Student: The target is the ferredoxin-type protein NapF from Gammaproteobacteria: MTDNLSRRGFFRQASGRGDVRRPPWTGDDFTDQCTRCNACIDACPEAILIRGDGGFPEIRFDVNGCTLCGDCVAVCEEAVFDTARPAFPWHASIQSHCLALAGIHCQSCQDACDYNAIQFPPRLGSAPRPELDTDACVGCGACLPACPNNAIALEVANG

The starting nanobody, numbered sequentially like the target, is: EVQLVESGGGLVQAGESLRLSCAASGSTSSYLEMGWYRQPPGKQREGVAAISITNKPEYAESVKGRFAISKANAKNTVYLQMNSLRPEDTAVYYCKVLHKLRDYWGQGTQVTVSS

In silico complex, binder last:
Amino acid sequence: MTDNLSRRGFFRQASGRGDVRRPPWTGDDFTDQCTRCNACIDACPEAILIRGDGGFPEIRFDVNGCTLCGDCVAVCEEAVFDTARPAFPWHASIQSHCLALAGIHCQSCQDACDYNAIQFPPRLGSAPRPELDTDACVGCGACLPACPNNAIALEVANG
Amino acid sequence: EVQLVESGGGLVQAGESLRLSCAASGSTSSYLEMGWYRQPPGKQREGVAAISITNKPEYAESVKGRFAISKANAKNTVYLQMNSLRPEDTAVYYCKVLHKLRDYWGQGTQVTVSS
Repeated sequence: MTDNLSRRGFFRQASGRGDVRRPPWTGDDFTDQCTRCNACIDACPEAILIRGDGGFPEIRFDVNGCTLCGDCVAVCEEAVFDTARPAFPWHASIQSHCLALAGIHCQSCQDACDYNAIQFPPRLGSAPRPELDTDACVGCGACLPACPNNAIALEVANG
Repeated sequence: EVQLVESGGGLVQAGESLRLSCAASGSTSSYLEMGWYRQPPGKQREGVAAISITNKPEYAESVKGRFAISKANAKNTVYLQMNSLRPEDTAVYYCKVLHKLRDYWGQGTQVTVSS
């Protein structure tokens, strides 16, 4: 089971605040500002926002990633979102059980990435391996459900 | 695919006004940002004004107080009201929208301000 929490999340309280993923363009004060009206959940075309603990919206990438369309921002009547900041505080991270790292041909994560953050440079005599450009990764999560071996985690940028 | 159609350019005298419009089509979602850029003769394209999905406008220093950006969300249309025009405002004006972190550009509309 891949643990997508890093040890660098230690500076957050151990109450699971570091485990909770929020809608794009939100900050650490999300629960202080969100009224839990859940308009953003109803508006998300990808259906990736859910009602979480305490009634606060959470984001999950079990089926789809975020397309960064902004529909959640457009329906929110509070000052929860700031589109001038990065959409997400995390980036994808390829875990050691990736099929391509074990020499099996696979490029499903590259196929799912609209931002060219995952490349498979050609290799002589062996299956190509993924290389992730964290500067190009926007954290949209689309590669997670695309991975046949569940080998992609989300890591916060300071990890 | 997002498509942009600009209109409202033309030839005017210094001190007069023009209103540009840009209709965006091809998506049912909102746009993260809509804005205007211009390319003066022989110069690089430069930002003029932008308005965010949260309705926050921003302006280049050279146009503050003279230009006003606005949008009609129901029409997916962004406007640039250009007042007190100067000969140095002469340029091809391009509409730009930011949608799903991709930039889409219009073909441009000429604005010429004679002295």

All structures and outcomes here are computed, not measured.

The first round makes the binder mutations S30P in CDR1, S52N and T54L in CDR2, and K100R in CDR3. Beforehand, the S30 backbone hydrogen-bonds to target D71, S52 has no lasting contact, T54 grazes target V73, and K100 rests on target T67 and C69. Which way does affinity move?

Tutor: Upward, in the prediction, so this becomes the parent sequence. Binder L54 now sits against target V73, while P30 only brushes target C69 to D71 and A74, and N52 skims target T83. R100 lies along target T67 and L68, hydrogen-bonds to the T67 backbone, and bonds through its own backbone to target Y115. Better hydrophobic contact and the new hydrogen bonds may both help, but no single mutation can take the credit.

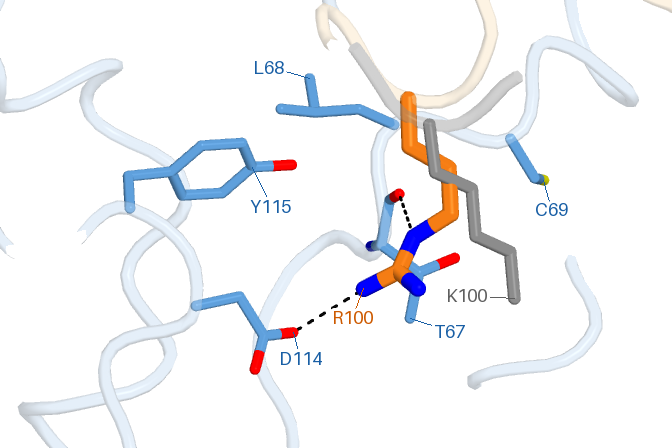
Binder K100R, with the old side chain gray, the new one orange, and target T67, L68, C69, D114 and Y115 blue. These views use one predicted model apiece and draw its polar contacts as dashes; some don't hold up in repeat predictions, and the text doesn't count them.

Student: Next come N52Y, I53V, L54M and R100P. In the parent sequence, the three CDR2 residues meet target G70, V73 and T83 between them, and R100 engages target T67, L68 and Y115. How does the variant rank?

Tutor: Far below the parent sequence in predicted binding, with no reliable placement on the target. Proline may distort CDR3, though the other mutations could also be responsible.

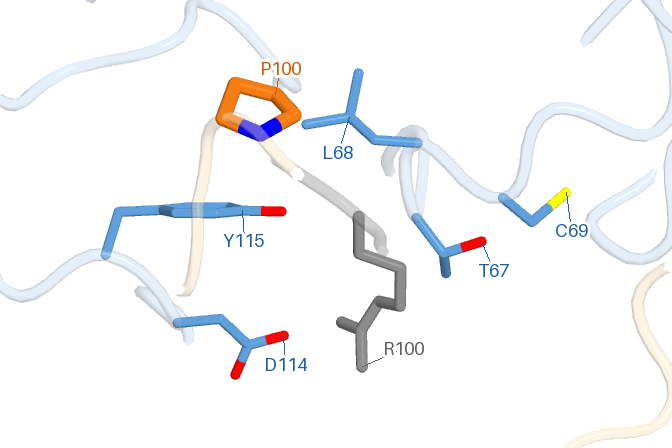
R100P laid onto the earlier design's pose, near target T67, L68 and Y115.

Student: Binder L101, in CDR3, nestles against target L68 and V138. Is L101S likely to harm binding?

Tutor: Yes, the predicted harm is large, and no convincing complex emerges. Serine is small and polar, so it probably leaves those two hydrophobic side chains uncovered.

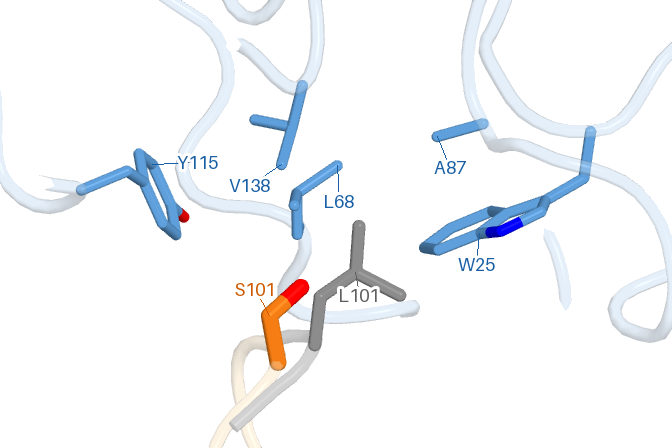
L101S among target W25, L68, A87, Y115 and V138.

Student: In CDR1, S29 touches target C69 and hydrogen-bonds to target D71. Is S29D likely to strengthen binding?

Tutor: No, it is expected to weaken it greatly, and the binding geometry becomes uncertain. A serine hydroxyl can donate a hydrogen bond to a carboxylate. Aspartate normally cannot, and its negative charge probably repels target D71.

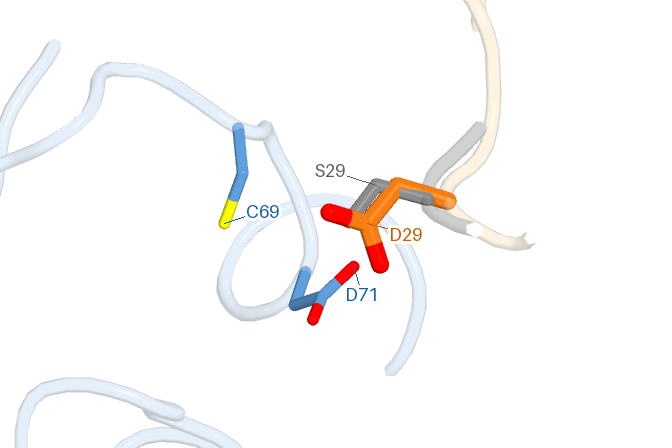
S29D laid onto the earlier design's pose, beside target C69 and D71.

Student: Binder L54 leans on target V73. Does L54P make a tighter or a looser binder than the parent sequence?

Tutor: Much looser, as modelled, with no dependable pose. Proline lacks leucine's reach and restricts the backbone, so it may both give up that contact and reshape CDR2.

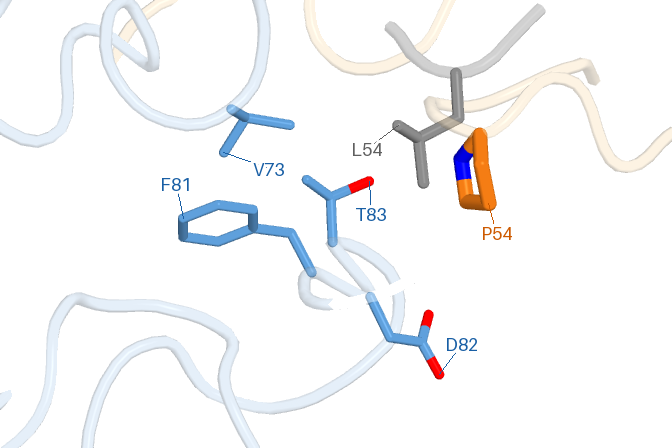
L54P near target V73, F81, D82 and T83.

Student: Binder R100 contacts target T67, L68 and Y115, with a hydrogen bond to the T67 backbone. Would you class R100M as affinity-enhancing, affinity-reducing or neutral?

Tutor: Neutral by prediction, so the parent sequence keeps R100. Methionine loses that hydrogen bond but lies along target T67, L68 and C69, and its backbone still bonds to target Y115. Binder P30 also settles against target G70 and D71. This suggests that a long, flexible side chain matters more at position 100 than a positive charge.

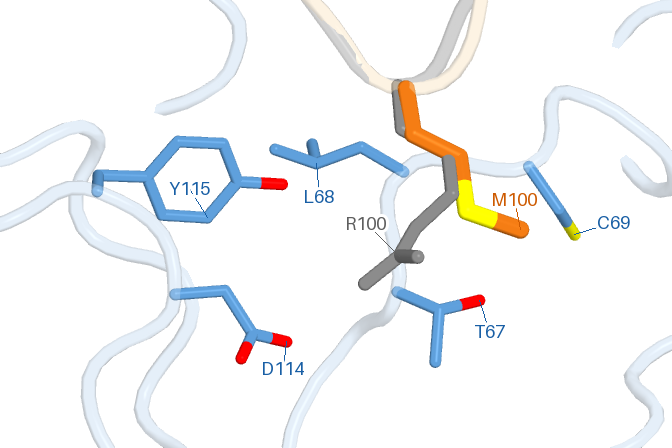
R100M alongside target T67, L68, C69 and Y115.

Student: Further along CDR3, R102 hydrogen-bonds to the backbone of target D114. Where does affinity go with R102N?

Tutor: Predicted affinity stays about where it is, and the mutation is not kept. N102 makes no lasting contact, while binder P30 again gains contact with target G70 and D71. Either arginine's bond is worth little overall, or that gain offsets its loss.

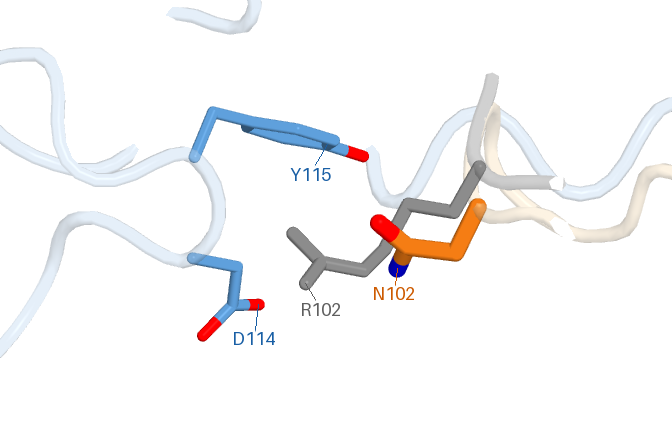
R102N beside target D114 and Y115.

Student: How should R100V, replacing the arginine that stretches over target T67 and L68, rank against the parent sequence?

Tutor: Far below it in computed binding, without a trustworthy pose. Valine is short and branches right next to the backbone, so it probably cannot follow the surface as arginine and methionine do.

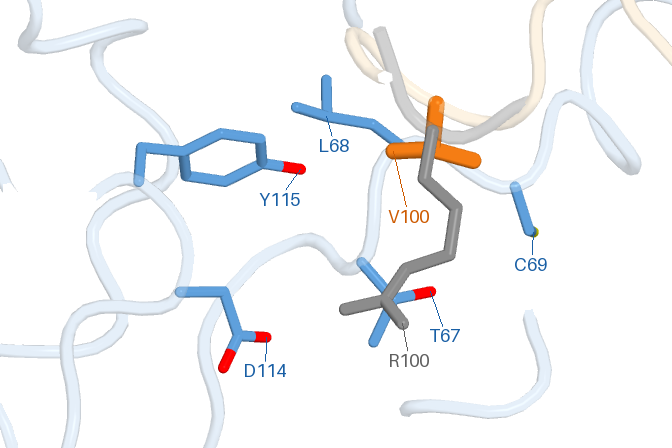
R100V laid onto the earlier design's pose, near target T67, L68 and C69.

Student: This round combines L32E, N52Q, R100Y and R102M. L32, in CDR1, rests on target W25, N52 grazes target T83, R100 meets target T67, L68 and Y115, and R102 bonds to target D114. Is the set likely to be harmful?

Tutor: Yes, severely so in the prediction, which finds no clear way to seat the binder. A charge against the tryptophan and a bulky ring at position 100 are both plausible causes, but their effects cannot be separated.

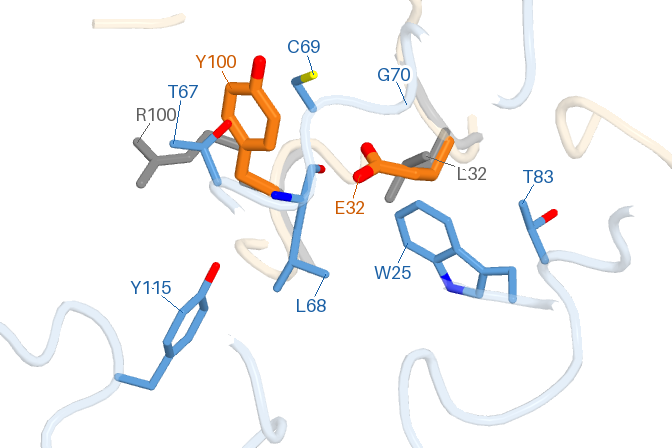
R100Y and L32E laid onto the earlier design's pose, near target W25, T67, L68 and Y115.

Student: Binder I53 fits against target G70, V73 and T83. Is I53F likely to strengthen binding?

Tutor: No, predicted binding is far weaker, and the new contacts cannot be assigned with confidence. Both residues are hydrophobic, so shape is the likelier problem: the rigid ring may not fit where isoleucine does.

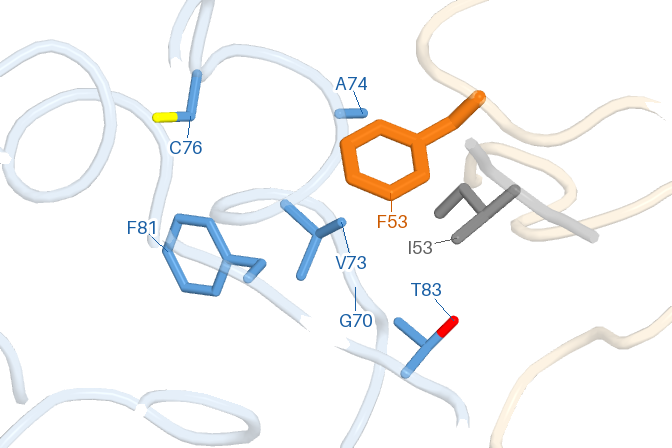
I53F among target G70, V73, A74, F81 and T83.

Student: Now take L32P, N52M, L54F and R102S, whose original residues touch target W25, T83 (lightly), V73 and D114, respectively. Tighter or looser?

Tutor: Much looser, by prediction, with no credible bound arrangement. Proline could disturb CDR1 and phenylalanine could crowd target V73, but the blame cannot be pinned on either.

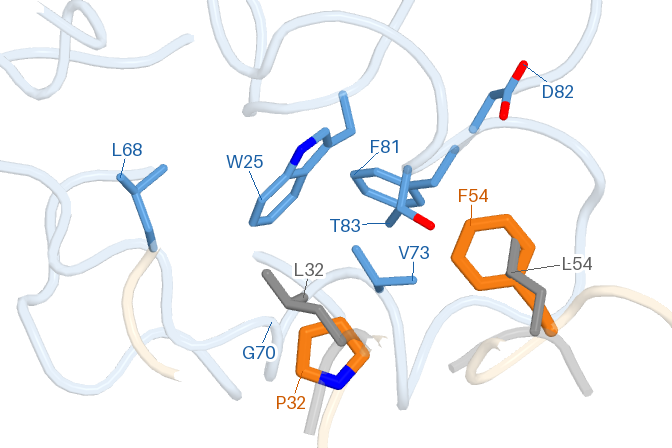
L54F and L32P laid onto the earlier design's pose, near target W25, V73 and T83.

Student: How would you classify L101D, which replaces the leucine lying against target L68 and V138?

Tutor: As strongly affinity-reducing in the prediction, with the pose left unresolved. Stripping water from a carboxylate to press it against nonpolar groups is costly. Together with L101S, this suggests that the position needs a hydrophobic side chain.

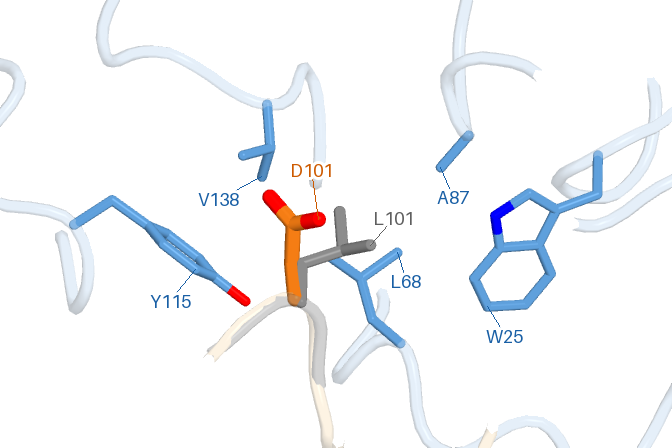
L101D among target W25, L68, A87, Y115 and V138.

Student: R100L puts leucine where arginine meets target T67, L68 and Y115. Which direction does affinity take?

Tutor: Steeply downward, as computed, and no reliable complex forms. Since methionine is tolerated, hydrophobicity alone seems insufficient. Leucine and valine are both branched and shorter, which points to a need for a slender chain with reach.

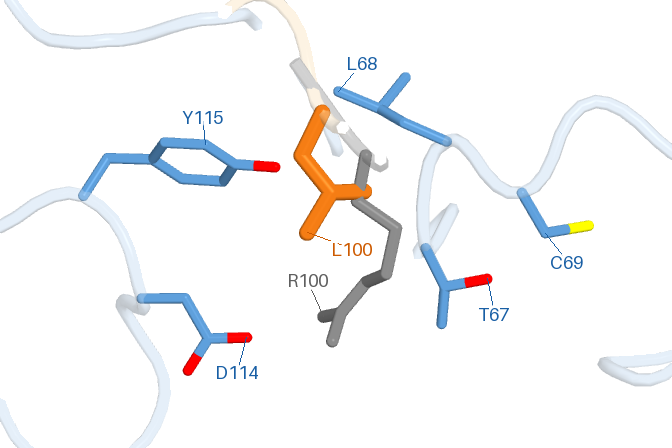
R100L alongside target T67, L68, C69 and Y115.

Student: R102H replaces the arginine that bonds to the backbone of target D114. Where does it rank?

Tutor: Above the parent sequence in predicted binding, so it takes over that role. H102 keeps the hydrogen bond and also lays its ring against target Y115. That added contact probably explains the gain, as neither arginine nor asparagine provides it.

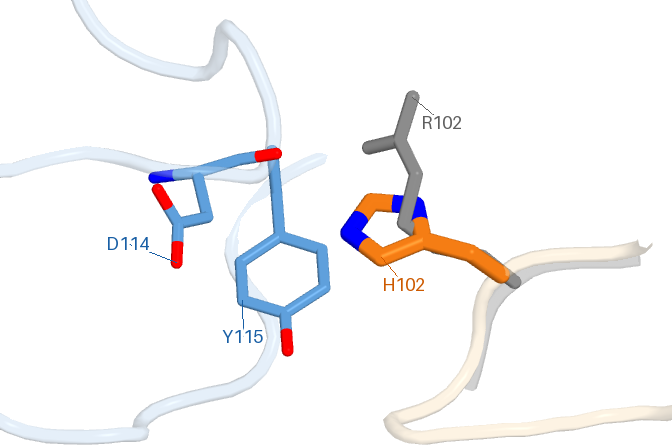
R102H beside target D114 and Y115.

Student: With H102 in place, binder L54 still rests on target V73. Is L54P likely to be harmful in this background?

Tutor: Yes, the predicted loss is again large, so L54 stays. P54 only skims target F81 and D82. Binder L32 gains contact with target T83, and both L32 and I53 form backbone hydrogen bonds to it, but I53 comes away from target G70 and R100 no longer rests on target T67. The interface appears to shift, and the new bonds seem not to repay the lost packing.

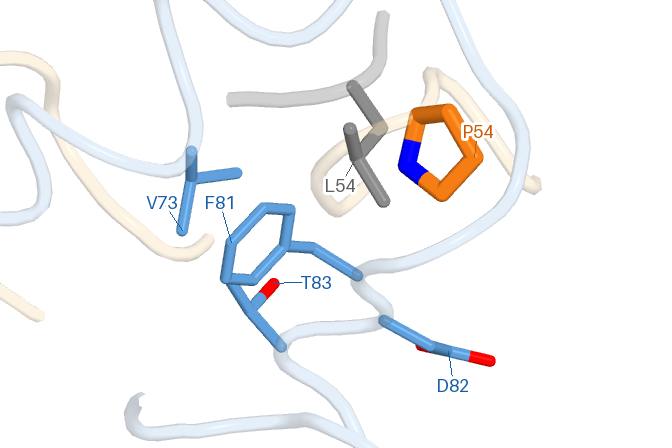
L54P with target V73, F81, D82 and T83.

Student: Which design comes out best overall?

Tutor: The one carrying S30P, S52N, T54L, K100R and R102H, which has a confidently modelled interface and is predicted to bind far better than the start: EVQLVESGGGLVQAGESLRLSCAASGSTSPYLEMGWYRQPPGKQREGVAAINILNKPEYAESVKGRFAISKANAKNTVYLQMNSLRPEDTAVYYCKVLHRLHDYWGQGTQVTVSS

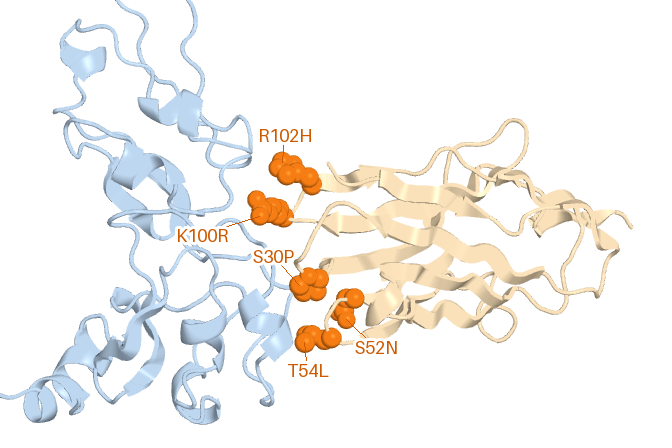
The whole final complex, with the target pale blue, the binder pale orange, and side chains that differ from the start as orange spheres.

Student: What does this target want from a binder?

Tutor: The predictions favor well-fitted aliphatic side chains: I53 against target G70, V73 and T83, L54 on target V73, and L101 on target L68 and V138. L32 on target W25 and P30 on target G70 and D71 add to the surface, though neither position is changed in isolation.

Around these, they favor a small hydrogen-bond donor, S29, facing target D71, and a long, flexible arginine or methionine at binder position 100, lying over target T67 and L68 with its backbone bonded to target Y115. At binder position 102 they prefer histidine, which reaches both the target's D114 backbone and Y115.

They argue against an acid at binder position 29, a bulky ring at 53, proline at 54, shorter branched side chains at 100, and small polar or acidic ones at 101.